The binder covers a mostly helical face of coenzyme PQQ synthesis protein D (PqqD) from Clostridium, along with an adjoining strand and loops. This surface has a largely nonpolar middle and charged side chains around its rim. The binder is a nanobody, numbered sequentially along its chain rather than by an antibody scheme. Every structure and outcome here is computed, and none has been tested experimentally.

Target sequence: METSKKISLETVIIQKTGLDTTNMDGEIVMMDIDRGKYYCFNEVGSRIWELIERKFSVRELIKVLLNEFEVDEKTCEDSVLIFLNRIYNEELISVV

Starting nanobody, our initial running best: EVQLVESGGGLVQTGDSLRLSCAASGSIFGLSIMAWFRQAPGKQRELVARVIGAGDTKYADFAKVRFTISRDTAKQTVYLQMSSLRPEDTAVYYCAVSPFMDTYWGQGTQVTVSS

Predicted structure:
């Protein structure tokens, strides 16, 4: 079994197209009808989702989040990388 | 797997203060949302307060003046300082942690405020 590609700080990412999304009071709900799955992002996850509507390197994404939230750089990097790898494995984002 | 343990609840009188604590074990990231919810008998669970990162806080309207949420990231612990308690604050208080898209819940701690 080949290992999945891992998201790193230099990776450029973007939302996959064709997902049905709705914003419910700042939290994004999405359905992947073809896979029979749905997802609900909290406030922070939803903000990340909005930012990657266009191509974004992980490093630049982290810079935006550091300006928007009270968090140290290492904590932000670790948190974001884990989240992005998870949603990449869920096939919600693409690597450019 | 995140496990949450709440403490600090109890029976108090109107006007008293209480400090709730919630200690988390497992993988909690500093950008996770930590929150307190409460549920009174026969009512739906409602947000009391939440904190993102080290200090981005938000409060329900009923809590803005009397309650303070805080977080000790090194101890993986969130606190709720409740002041000027009223009988309508009687509820089970739940700790929650949400790392982006999942929510983990504690078992809850009872707060009872007598008149």
């Amino acid at each position: 079994m080949e290992t999945s590609k891992k998201i790193s700080l230099e990776t450029v990412i973007i939302q996959k197209t064709g997902l049905d999304t709705t914003n419910m009071d700042g939290e994004i709900v999405m359905m992947d009808i073809d896979r029979g799955k749905y997802y609900c992002f909290n406030e922070v996850g939803s903000r990340i989702w909005e930012l990657i509507e266009r191509k974004f390197s992980v490093r630049e994404l982290i810079k935006v989040l550091l300006n928007e939230f009270e968090v140290d750089e290492k904590t932000c990097e670790d948190s974001v990388l884990i989240f992005l790898n998870r949603i990449y494995n869920e096939e919600l984002i693409s690597v450019v | 797997e995140v496990q949450l343990v709440e403490s600090g609840g109890g029976l108090v009188q109107t006007g008293d203060s209480l400090r709730l604590s919630c200690a988390a074990s497992g993988s909690i990231f500093g950008l996770s949302i930590m929150a307190w919810f409460r549920q009174a008998p026969g009512k739906q669970r409602e947000l009391v307060a939440r904190v993102i990162g080290a200090g981005d806080t938000k409060y329900a309207d009923f809590a803005k003046v009397r309650f303070t949420i805080s977080r000790d990231t090194a101890k993986q612990t969130v606190y709720l300082q409740m002041s000027s308690l009223r009988p309508e604050d009687t509820a089970v208080y739940y700790c929650a942690v949400s790392p982006f898209m999942d929510t983990y819940w504690g078992q809850g701690t009872q707060v009872t405020v007598s008149s």

## Design 1: L31Y/S98R

Binder L31, in CDR1, rests against target V44, F69 and V71, while S98, in CDR3, hydrogen-bonds to target N42. The L31Y/S98R variant is predicted to engage the target less strongly than the running best does. It has no reliable pose to inspect, though either larger side chain could crowd the interface.

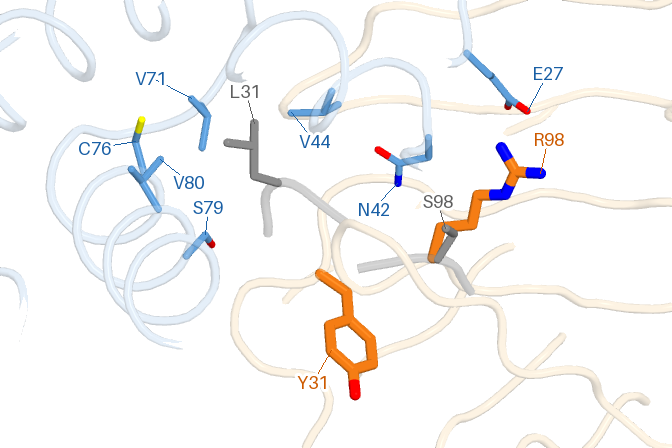
L31Y/S98R is overlaid on the earlier pose near target N42, V44 and V71, with old side chains gray, new ones orange and target residues blue. Only one of the repeated predictions is pictured each time, with dashes for its possible hydrogen bonds; the description keeps to bonds found in a majority of the models.

## Design 2: F29D/G55L

F29, in CDR1, lies on target S79 and I82, and G55, in CDR2, grazes target E70. It would seem that F29D/G55L lowers predicted affinity. Its placement is uncertain, but a carboxylate may be a poor neighbor for I82, or leucine may strain CDR2.

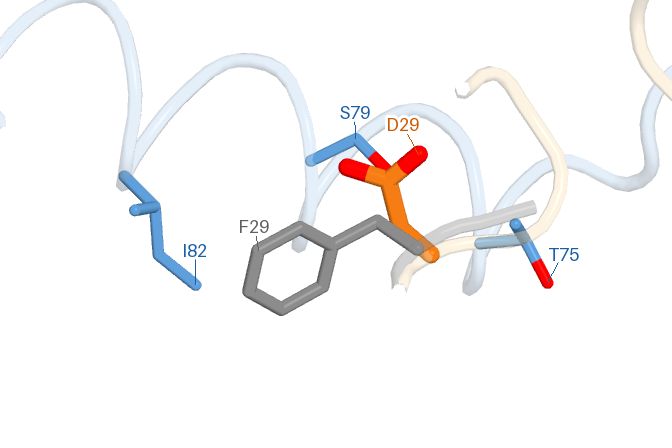
F29D is overlaid on the earlier pose beside target S79 and I82.

## Design 3: A54R

A54, in CDR2, sits against target E70, and their backbones share a hydrogen bond. Versus the running best, A54R is predicted to be about as good a binder. Arginine still touches E70 but loses the backbone bond, while binder K58 gains a salt bridge to target E43. These changes may cancel, and the mutation is not kept.

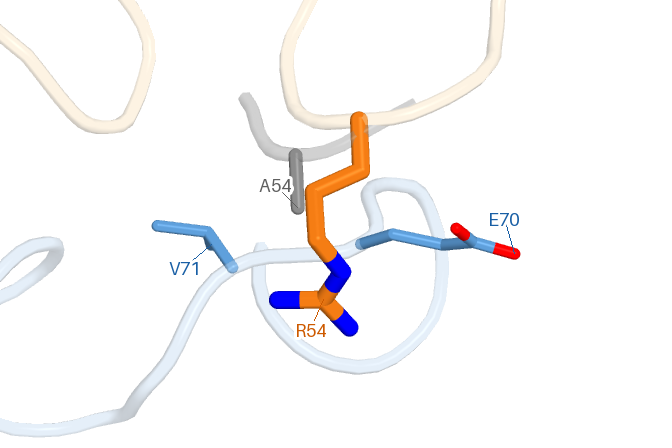
A54R is shown beside target E70 and V71.

## Design 4: F29R/G30R/R50Y/F100M

F29 contacts target S79 and I82, G30 skims T75 and S79, and R50 forms a salt bridge with E43. F100, in CDR3, sits among target V44, G45, I48, S79 and F83, with its backbone bonded to N42. This variant is predicted to engage less strongly than the running best. No clear pose emerges; removing two aromatic rings and the salt bridging arginine offers several possible causes.

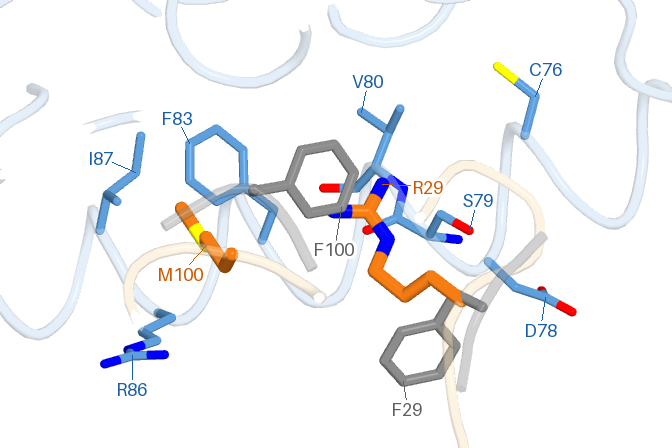
F100M and F29R are overlaid on the earlier pose near target S79, V80 and F83.

## Design 5: G30S/M101E

G30 only brushes the target, whereas M101, in CDR3, nestles against target Y39, F41, F83 and R86. Predicted affinity appears to fall with G30S/M101E. The pose is unresolved. I suspect the cost of putting a charge among aromatic rings, even with R86 nearby, but G30S may contribute.

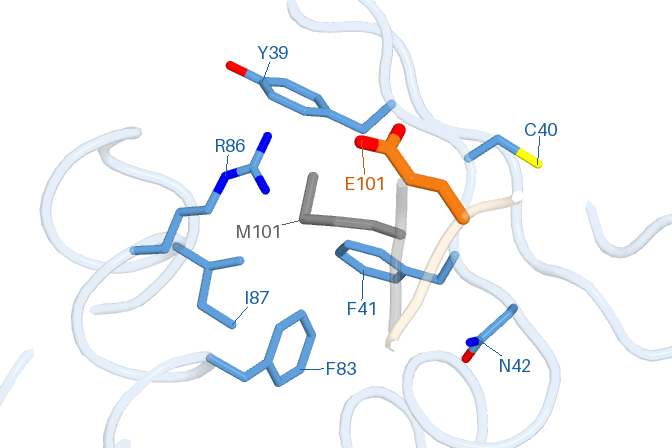
M101E is overlaid on the earlier pose among target Y39, F41, F83 and R86.

## Design 6: F100L

F100 occupies the hollow lined by target V44, G45, I48, S79 and F83. Versus the running best, F100L is computed to be the weaker binder. It cannot be placed with confidence. As this is the only mutation, hydrophobicity alone seems insufficient here, perhaps because leucine fills less space than the ring.

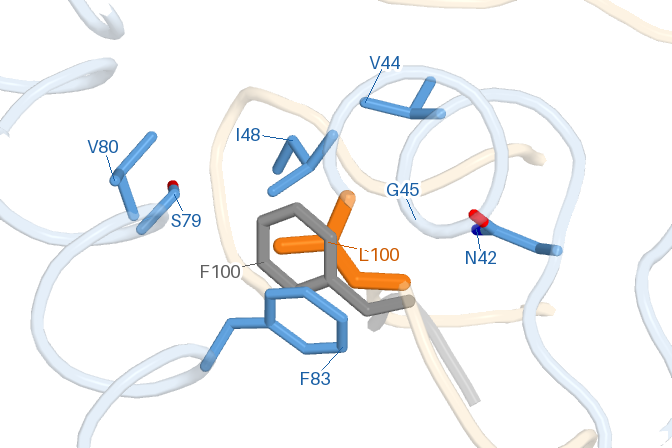
F100L is shown with target V44, I48 and F83.

## Design 7: T103R

T103, in CDR3, makes no consistent contact with the target. T103R is predicted to engage more strongly than the running best does. Arginine reaches target E27 to form a salt bridge, the likely source of the gain. Binder L31 also picks up target C76, while F100 loses a hydrogen bond to N42 but keeps their backbone pairing. This becomes the running best.

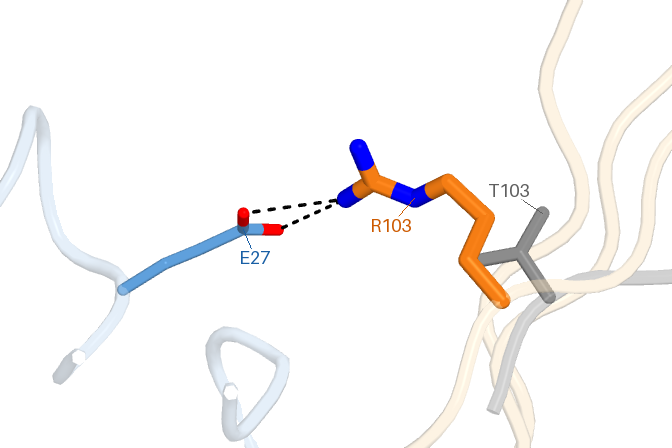
T103R is shown with target E27.

## Design 8: F29N/P99Q

F29 leans on target S79 and I82, and P99, in CDR3, just reaches target N42. It would seem that F29N/P99Q leaves predicted affinity much higher. N29 retains only S79, and Q99 remains marginal to N42, so the contacts do not explain it. Replacing proline might relax CDR3, but neither mutation is tested alone. Both are carried forward.

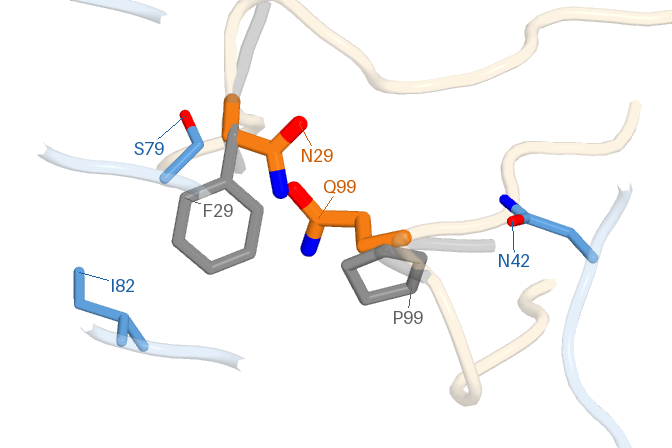
F29N/P99Q is shown near target N42, S79 and I82.

## Design 9: G30N/L31P/G55W/S98G

Both glycines lightly touch the target, L31 meets target V44, F69, V71 and C76, and S98 hydrogen-bonds to N42. Versus the running best, this variant is predicted to be a far weaker binder. Without a dependable pose, I can only suggest that proline distorts CDR1 or that losing the serine hydroxyl loosens CDR3.

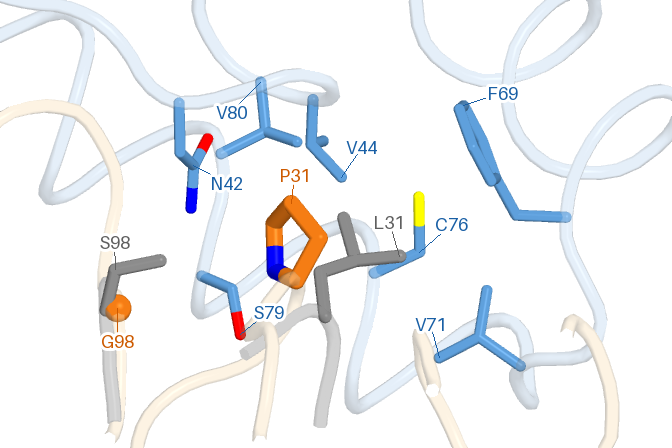
L31P and S98G are overlaid on the earlier pose near target N42, V44 and F69.

## Design 10: I33S

I33, in CDR1, covers target N42, E43 and V44. I33S is predicted to engage less strongly than the running best. Serine scarcely reaches N42, S98 loses its side-chain bond to that residue, and N29 leaves target S79. Binder R50 gains contacts with target E43 and the D25 backbone, and F100 regains a bond to N42, but these apparently cannot replace isoleucine's nonpolar bulk.

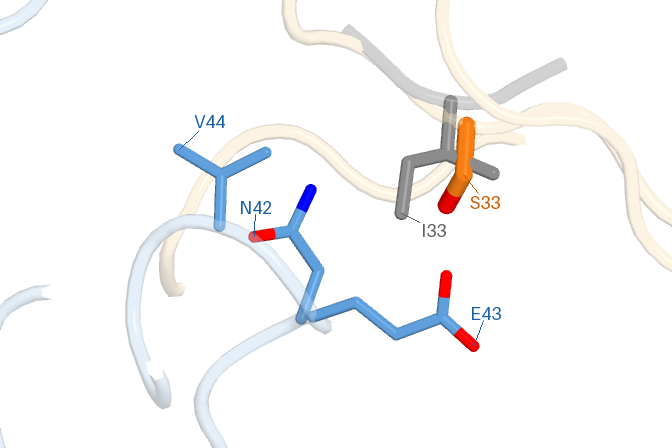
I33S is shown against target N42, E43 and V44.

## Design 11: I33L/F100W

I33 lies across target N42, E43 and V44, and F100 contacts V44, I48, S79 and F83. Predicted affinity appears much lower with I33L/F100W. Tryptophan keeps those contacts and adds target G45, but leucine only grazes E43, and S98 loses its side-chain grip on N42. Leucine's different branching may fit poorly, or the larger ring may displace its neighbors.

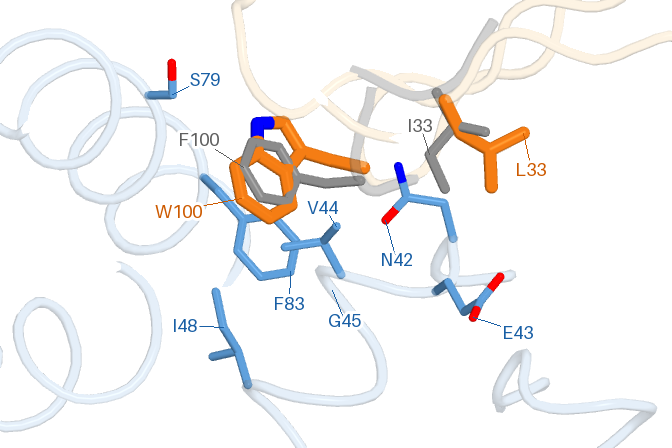
I33L/F100W is shown with target N42, E43, V44 and F83.

## Design 12: I52V/F100L

I52, in CDR2, presses against target E43, V44 and F69, while F100 fills its hollow. Versus the running best, I52V/F100L is computed to be much the weaker binder. Valine makes only glancing contacts, and leucine misses target I48. I33 also loses target V44, and S98 its side-chain bond to N42, although Q99 gains a backbone bond there. Underfilling seems likely, consistent with F100L alone.

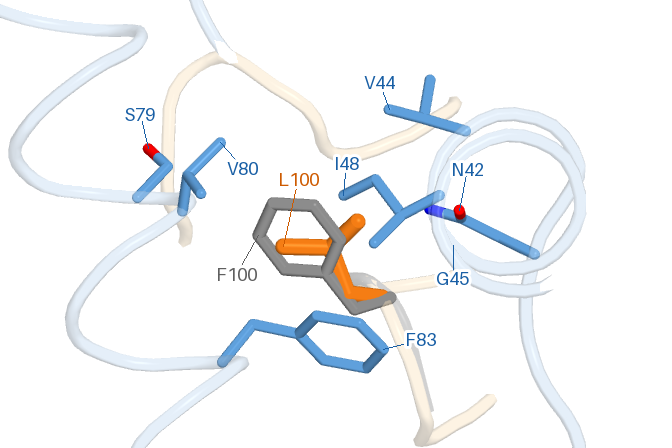
F100L is shown among target V44, I48, S79 and F83.

## Design 13: G30A/L31Y/R50Y/S98K

G30 skims the target, L31 sits in the patch around target F69, R50 pairs with E43, and S98 bonds to N42. The variant is predicted to engage far less strongly than the running best. No trustworthy pose results. Crowding at binder positions 31 and 98 would echo design 1, but the E43 partner is gone too.

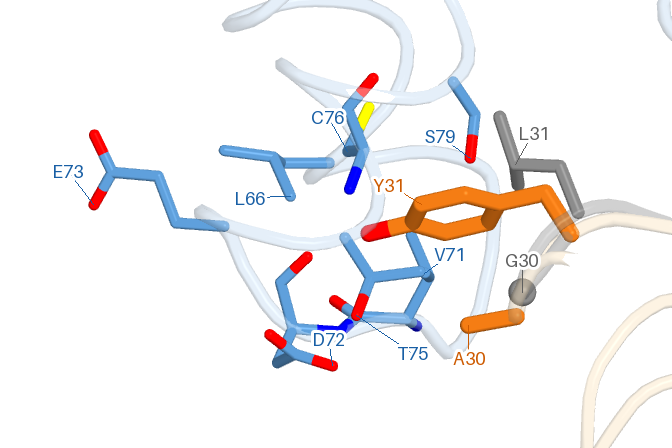
L31Y and G30A are overlaid on the earlier pose near target V71, T75 and C76.

## Design 14: A54R

A54 still lies against target E70, backbone bonded to backbone. It would seem that A54R leaves predicted affinity about where it was. This time the bond survives and arginine adds contact with target V71, yet it forms no salt bridge to E70. The side chain probably matters little here, and alanine stays.

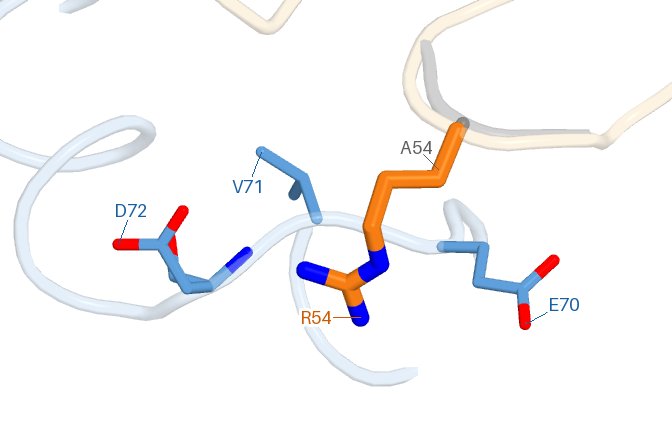
A54R is shown near target E70, V71 and D72.

## Design 15: L31N/G53A/S98K/Q99R

L31 contacts the nonpolar patch around target F69, G53 in CDR2 brushes E70, S98 bonds to N42, and Q99 grazes it. Versus the running best, this variant is predicted to bind far more weakly. Its pose is uncertain. Asparagine may be too polar for that patch, or lysine too long for serine's place.

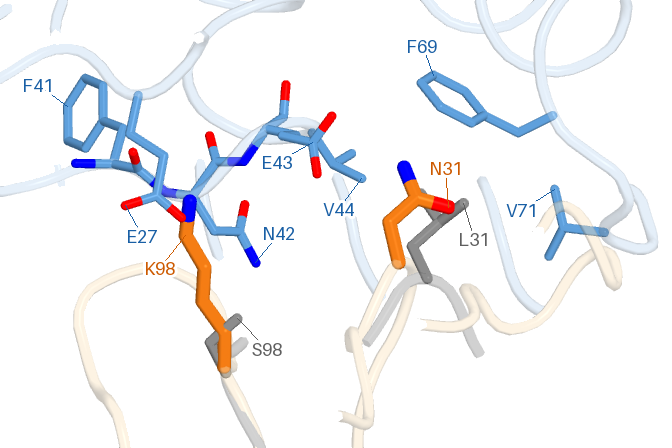
L31N and S98K are overlaid on the earlier pose near target N42, V44 and F69.

## Design 16: D56E

D56, in CDR2, has only slight contact with target F69. D56E is predicted to engage about as strongly as the running best. Glutamate keeps the same charge and the same faint contact, which probably explains why, and it is not retained.

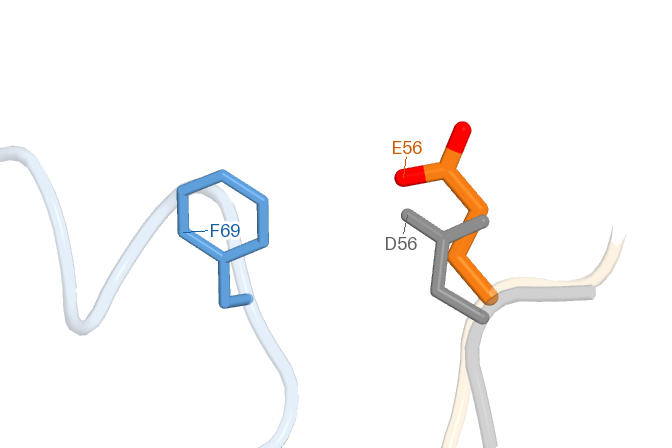
D56E is shown beside target F69.

## Design 17: N29F/G53A/G55S/D56N

N29 touches target S79, G53 and G55 skim E70, and D56 brushes F69. These mutations appear to leave predicted affinity higher. F29 recovers target I82, S55 hydrogen-bonds to E70, N56 settles against F69, and A53 lightly touches both F69 and E70. Removing a negative charge near E70 may also help, though no mutation can be credited alone. All four are kept.

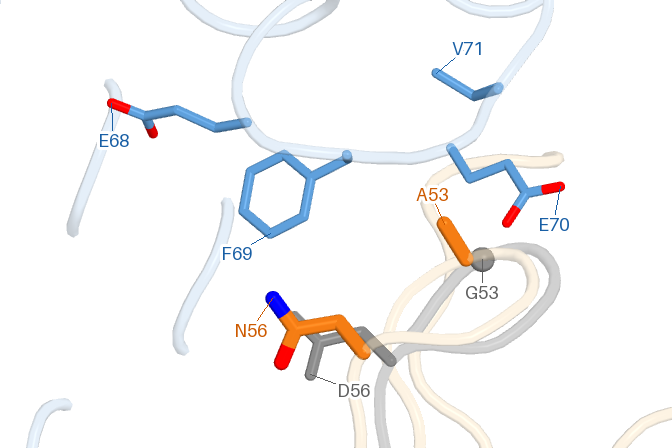
D56N and G53A are shown near target E68, F69 and E70.

## What the target wants

Design 17 is the overall best, carrying G53A/G55S/D56N/P99Q/T103R relative to the start. It has a confidently modelled interface and is predicted to bind far more strongly than the starting nanobody.

Final sequence: EVQLVESGGGLVQTGDSLRLSCAASGSIFGLSIMAWFRQAPGKQRELVARVIAASNTKYADFAKVRFTISRDTAKQTVYLQMSSLRPEDTAVYYCAVSQFMDRYWGQGTQVTVSS

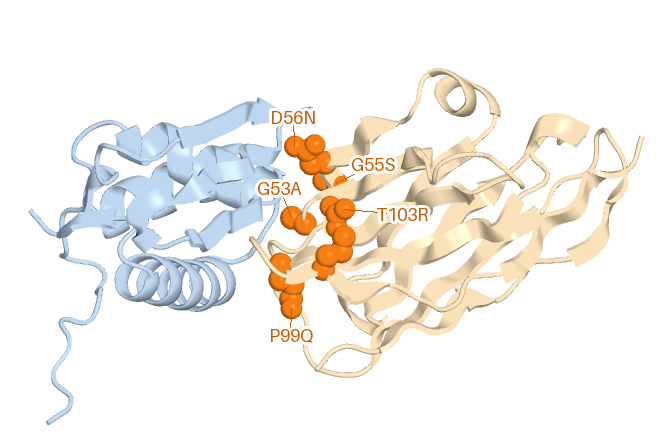
The final complex is shown with the target pale blue, the binder pale orange and side chains that differ from the start as orange spheres.

The predictions favor a closely fitted nonpolar core: binder F100 against target V44, I48 and F83, M101 beside Y39 and F41, and L31, I33 and I52 around V44 and F69. Single mutations support only F100 and I33; the rest is inferred from contacts and combined changes. Target N42 appears to want a small hydrogen-bonding partner such as S98, together with the F100 backbone.

At the rim, the predictions favor complementary charges: binder R50 with target E43, D102 with R86, and, best supported, R103 with E27. They also favor glutamine at binder position 99 and neutral polar side chains at 55 and 56, though only in combinations. Positions 29 and 54 seem more tolerant. On this computed evidence, avoid shrinking I33 or F100, and be wary of charging M101, removing R50, or putting bulky or polar residues at 31 and long basic ones at 98.